A histidine sits on a loop of the target, a bacterial flavin reductase like domain-containing protein, just after a glycine and a glutamate. Together with neighboring strands, a second loop and the end of a helix, it forms the site for a helical minibinder of 68 residues. Every structure here is computed, and every effect comes from comparing predicted interfaces, so nothing is measured.

Target: MAEEQVIRSRRIEIDPIAETLEMFTYGLYIIGSRGSDNVNGMMADWVMQVSFQPRLVACSLEKNSTTLRNLRETGVFTVNLLAAEDRELARKFAQPRDASKIQGRSETGSALIYDKMRGIPYWDGEHTACPILQAGLAYVECEVHELIDLGDHVLAVGRVLTCAVLRESTELLTNRILGWSYAG

Starting binder: MEILSLEEIYELAKKGEYEEARKYLIFYFADNLDKMKDPEEKKKIIKAFQSYLKGDFKEFVEDLKKLI

Computed backbone of the complex, before any changes:
Amino acid sequence: MAEEQVIRSRRIEIDPIAETLEMFTYGLYIIGSRGSDNVNGMMADWVMQVSFQPRLVACSLEKNSTTLRNLRETGVFTVNLLAAEDRELARKFAQPRDASKIQGRSETGSALIYDKMRGIPYWDGEHTACPILQAGLAYVECEVHELIDLGDHVLAVGRVLTCAVLRESTELLTNRILGWSYAG
Amino acid sequence: MEILSLEEIYELAKKGEYEEARKYLIFYFADNLDKMKDPEEKKKIIKAFQSYLKGDFKEFVEDLKKLI
């Protein structure tokens, strides 16, 4: 037993921090934003409520994301909640962070790629002008309260301006239901 | 949502109705984005949003004044 355990440990390179962090379960949401040259939706799972008074939600955003750039420009965003049955809608936003991987493209070409809302029905939120998914379960509209530099991510803290539930569901979409992992 | 002119938005901000002014400014921005041929106009509007985000409402009012 001890020899087997040692052999298995030596045969596998293990990052126990990453493996442990990958055990967290998160909801999956679409963050809607609007900037100077795009309307955007981005799948996000590092999202949580962080205060009751004031009512605050937070999401952690990569420093090079279009979403963060938009938030710095306009100071508003939406959080779109999805049901488990909406996993195919969510997959449309699960394009890799690859918009930034398209090397050599002009700004015009980059703007076309950054319009992830193309072909997806949405309306502009009444307080933010940020996209609210027509097929979503619920949404909140947020005004940026604070942006906190953490390292390779920025924590965007939003004050909730308004919300609505659009339809009933018994199960919310999670990273486990989608088979998605963004941790380590 | 009603679209207000920049002058109407400025008057709201002058009266101290900063949140309402910011709200209408984002709709003005969204409605007029593809019509703005001058990159300087976009930058001025973004500057106003950023002043509001910092809580510098005196500067926010002055930023709006420069748009009209």

That histidine is H127. The binder's second helix runs past it and on toward target residues R34 to S36, while its third helix lies along target R72 to T74 and reaches E143 and V144. Each variant is compared with the parent sequence, meaning the best design so far.

The first variant changes the binder from A to G at position 30 and L to M at position 33. All told, it is predicted to bind the target far more weakly. In the parent, A30 rests on target R34 and L33 on target S36, whereas the variant has no reliable placement. Glycine removes a methyl group and tends to destabilize helices, and methionine is more flexible than leucine, so either could be responsible.

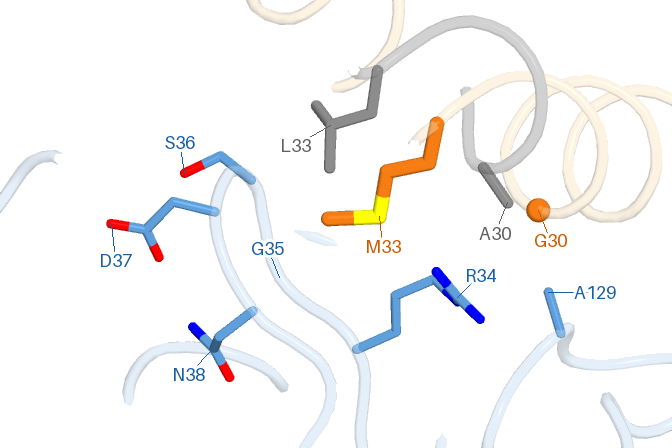
Binder swaps A30G and L33M near target R34 and S36, with old side chains gray, new ones orange and target residues blue. Here and below, any dashes link polar atoms that lie close in one sampled model; the discussion ignores those that don't recur across predictions.

With I to Y at position 26 and F to L at position 49, the binder is likely much looser than the parent in the model. I26 nestles against target T74, V76, T128 and A129, and F49 covers target E73 and T74. No trustworthy pose emerges after the swaps. Tyrosine may crowd the first spot, or leucine may underfill the second.

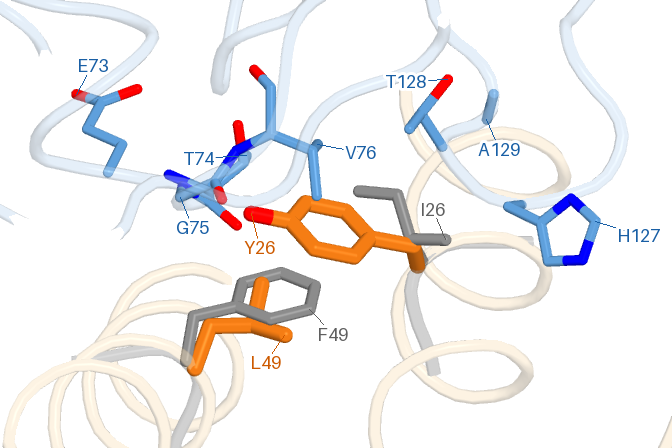
I26Y and F49L, overlaid on the parent's pose, with target E73, T74, V76 and T128.

For F to H at position 49 and L to T at position 53, the model reports severely impaired binding. F49 and L53 offer nonpolar surface to target T74 and V144, respectively. Both replacements are smaller and more polar, which may weaken that packing, but the complex is too uncertain to show how.

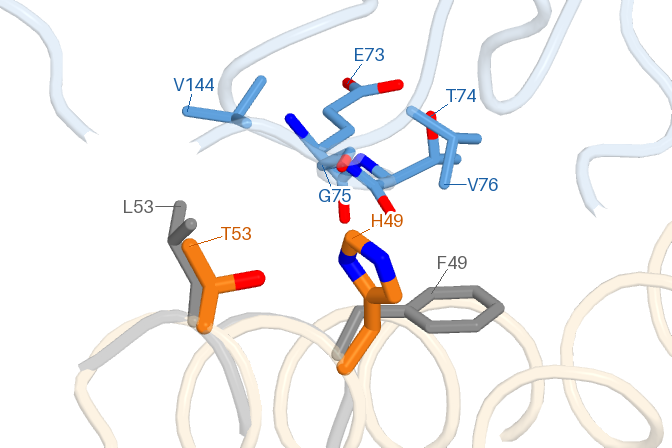
F49H and L53T, overlaid on the parent's pose, with target T74 and V144.

The predicted effect of Y to V at position 52 is strongly negative. Y52 lies against target E143 and hydrogen bonds to it. Valine has neither the reach nor the hydroxyl, and it suits helices less well, which could explain why the model no longer settles on a pose.

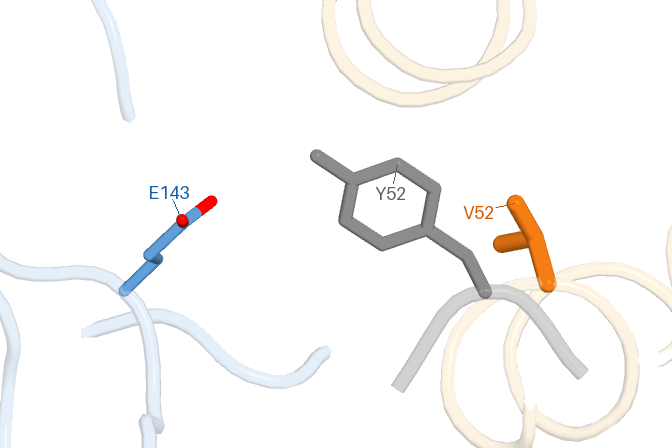
Y52V beside target E143.

Swapping K to Q at position 42 and Q to Y at position 50 presumably makes the computed binder far inferior to the parent. K42 hydrogen bonds to the backbone of target S36, and Q50 to that of target R72. Such bonds depend on side chain length and direction, so either swap might break one, though the variant's placement is too doubtful to check.

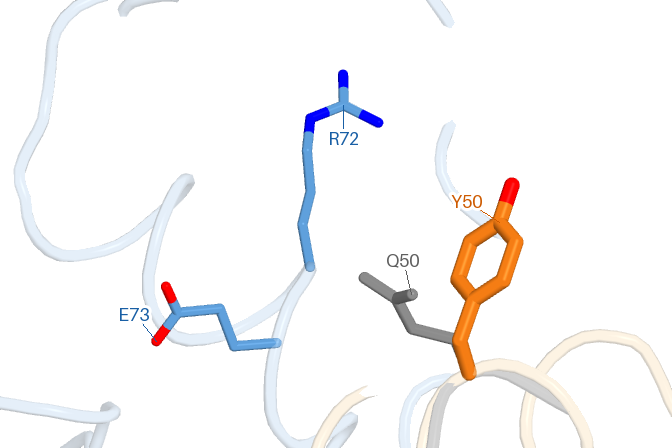
Q50Y, overlaid on the parent's pose, with target R72 and E73.

With F to V at position 27 and Q to R at position 50, predicted binding strength seems much lower than the parent's. The ring of F27 leans on target E126 and A129, which valine may be too short to reach. Arginine, meanwhile, brings positive charge near target R72. With no dependable pose, both explanations remain open.

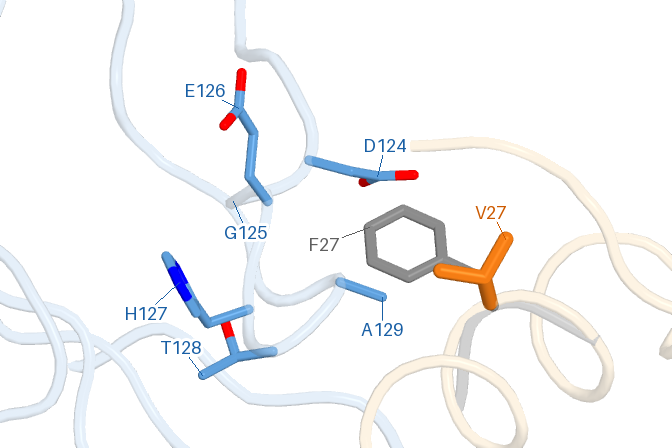
F27V, overlaid on the parent's pose, with target E126 and A129.

All told, the variant with L to R at position 33 is expected to bind more weakly. Leucine packs against target S36, while the arginine variant cannot be placed with confidence. A long, charged side chain may be a poor substitute for a compact nonpolar one here.

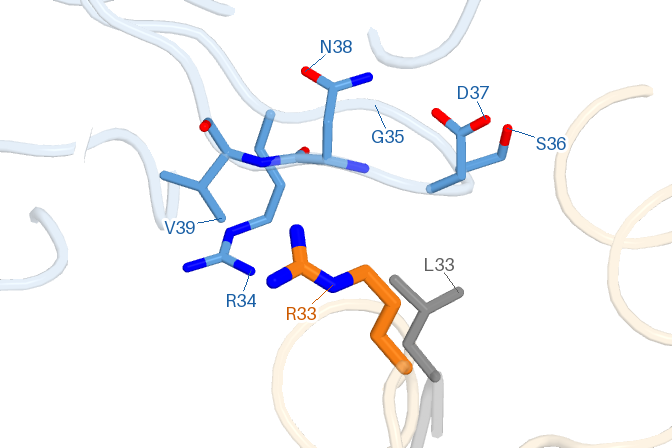
L33R beside target R34, S36 and D37.

With K to R at position 23 and I to L at position 26, the modelled binder is likely far tighter, and it becomes the parent sequence. R23 keeps the lysine's packing on target H127 and adds a hydrogen bond to the backbone of target E126. L26 keeps target V76 and T128 but leaves T74 and A129.

Elsewhere, binder F27 gains target D124 and G125, and binder E19 no longer sits near the like charge of target E143. Binder R22 and Y52 lose their hydrogen bonds to target H127 and E143, respectively. The binder appears to settle differently on the site, and this variant alone cannot divide the credit between its swaps.

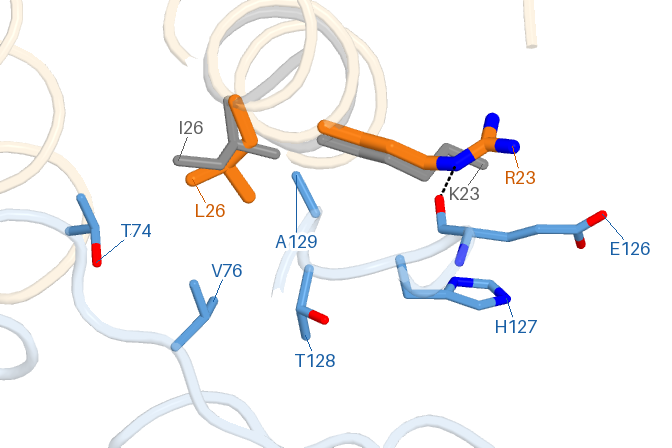
K23R and I26L with target V76, E126, H127 and T128.

For I to V at position 46 and L to W at position 53, the model reports impaired binding. V46 still touches target E73, and W53 extends beyond target V144 to G75 and L147. Binder L26 and L33 also pick up contacts, while F27 loses target G125. The bulky indole may nudge the binder out of its preferred position, although the contacts do not establish a cause.

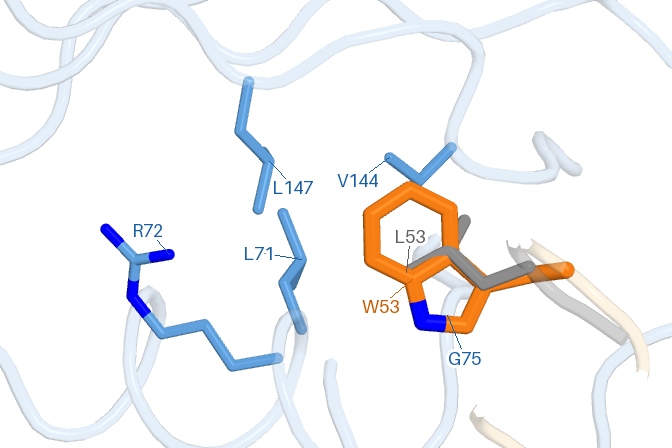
L53W with target G75, V144 and L147.

The computed effect of F to W at position 49 and L to Y at position 53 is strongly negative. Both swaps enlarge side chains that already meet the target, around T74 and V144, and the model finds no convincing arrangement. There may be too little room for the added bulk.

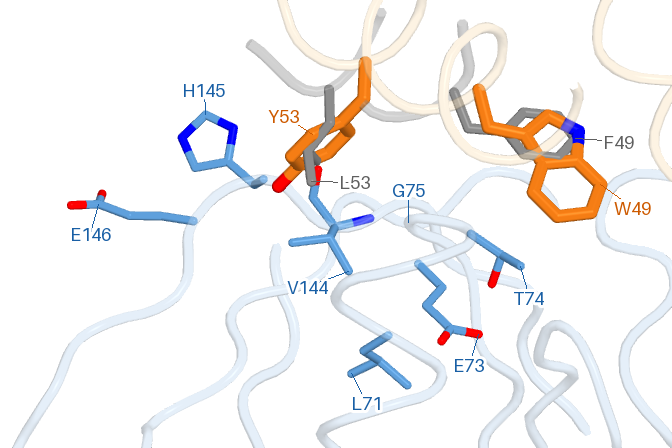
F49W and L53Y with target E73, T74 and V144.

In the predictions, F to H at position 27 presumably makes the binder superior to the parent, and the swap is carried forward. Phenylalanine only packs along the target loop, at D124, G125, E126 and A129. Histidine keeps the packing on E126 and A129 and hydrogen bonds to the backbone of G125 and E126. Binder R23 trades its own bond to E126 for packing, and binder F49 loses target E73. The gain plausibly comes from a ring whose nitrogens can pair with exposed backbone.

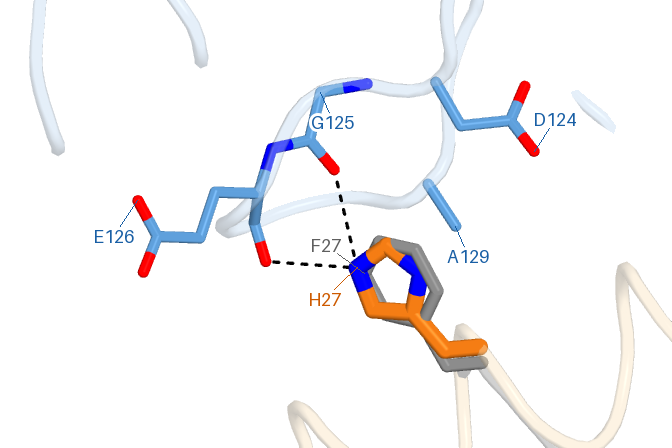
F27H with target G125, E126 and A129.

With I to V at position 46 alone, predicted binding strength seems level with the parent's, so isoleucine stays. I46 touches target S36 and E73 in this parent, and valine keeps only E73. The missing methyl group apparently matters little, which points to W53 as the likelier problem in the earlier pairing.

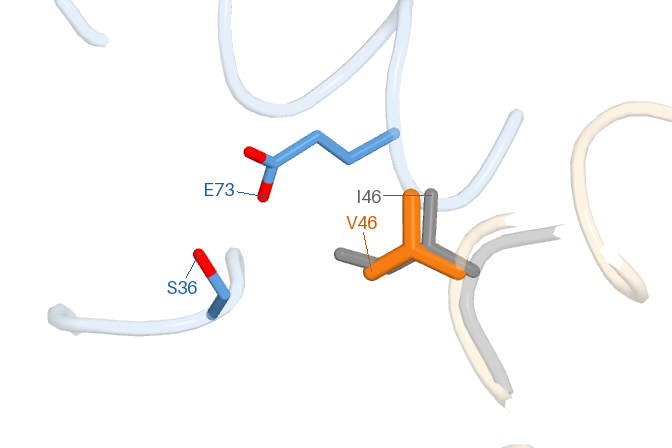
I46V with target S36 and E73.

All told, the variant with Y to V at position 52 and L to W at position 53 is predicted to bind more weakly. Y52 by now only grazes target E143, and valine makes no lasting contact. W53 touches target G75 and V144, just as leucine does. The contacts explain little, though tryptophan at this position has again accompanied a decline.

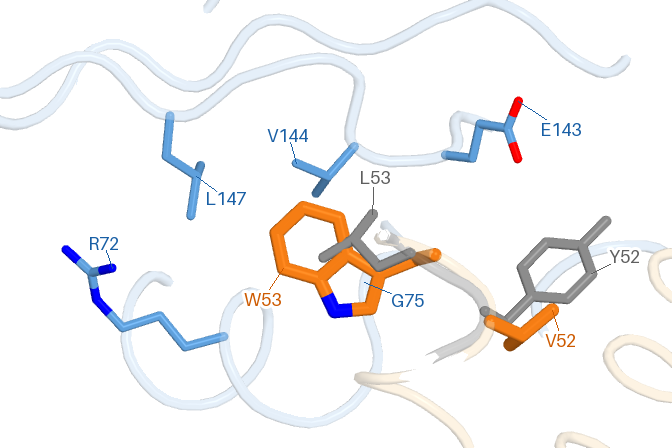
Y52V and L53W with target G75, E143 and V144.

With R to Y at position 23, the modelled binder is likely much looser than the parent. Tyrosine packs on target E126 and H127 as arginine does, but binder H27 loses its hydrogen bond to the backbone of target G125. The rigid ring may disturb the fit of that histidine, and it also removes a positive charge beside acidic E126.

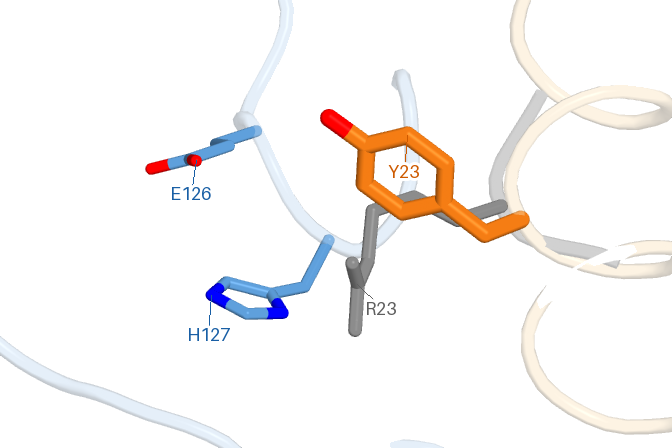
R23Y with target E126 and H127.

For L to I at position 26, the model reports impaired binding. Isoleucine regains target T74 and A129 while keeping V76 and T128. Salt bridges form from binder E19 to target R159 and from binder R23 to target E126, and binder F49 regains target E73, while L53 loses target G75. These added contacts do not explain the decline. Leucine's shape, or its greater ease in a helix, may be the advantage, and it probably contributed to the earlier gain from the paired swaps.

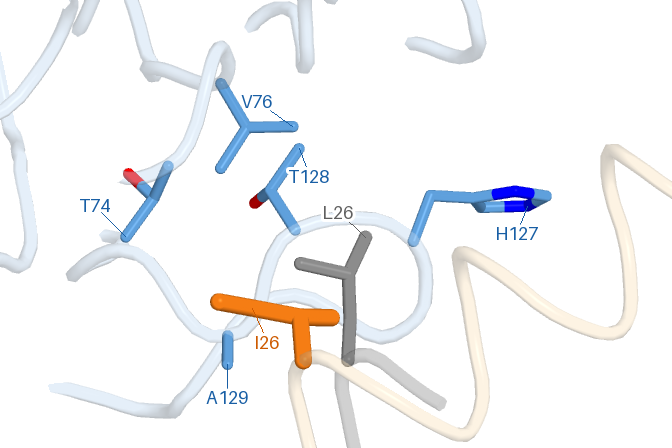
L26I with target T74, V76, T128 and A129.

The best design overall therefore carries K to R at position 23, I to L at position 26 and F to H at position 27. Its modelled interface is confident, and it is predicted to bind far better than the starting binder.

Final binder: MEILSLEEIYELAKKGEYEEARRYLLHYFADNLDKMKDPEEKKKIIKAFQSYLKGDFKEFVEDLKKLI

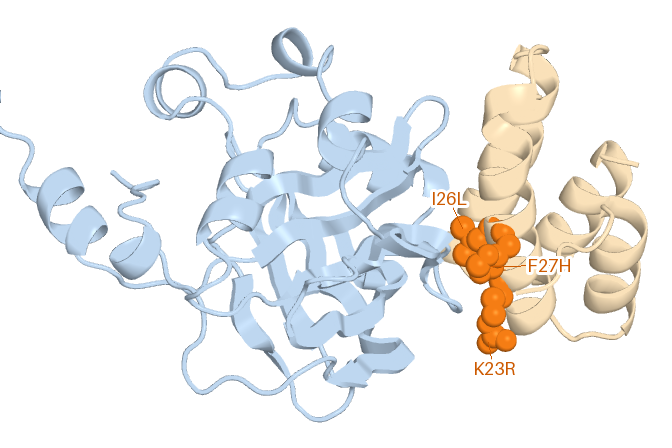
The final complex, with the target pale blue, the binder pale orange and side chains that differ from the start as orange spheres.

Against this target, the predictions favor a binder that fits the loop from G125 to A129 closely. That means histidine at binder position 27 to hydrogen bond with the backbone, arginine rather than tyrosine at 23 beside E126 and H127, and leucine rather than isoleucine at 26 against V76 and T128. Binder R22, which forms a salt bridge with target E143, and F29, on target G35 and T74, also contribute contacts but are never varied.

Elsewhere the predictions favor keeping the binder's nonpolar A30, L33, F49 and L53, and the backbone hydrogen bonds of K42 and Q50, although most of that evidence comes from paired swaps. Position 46 accepts isoleucine or valine, and tyrosine remains the safer choice at 52. The changes to avoid are arginine at 33 and, more tentatively, larger rings at 26, 49 and 53 or smaller, more polar residues at 49 and 53.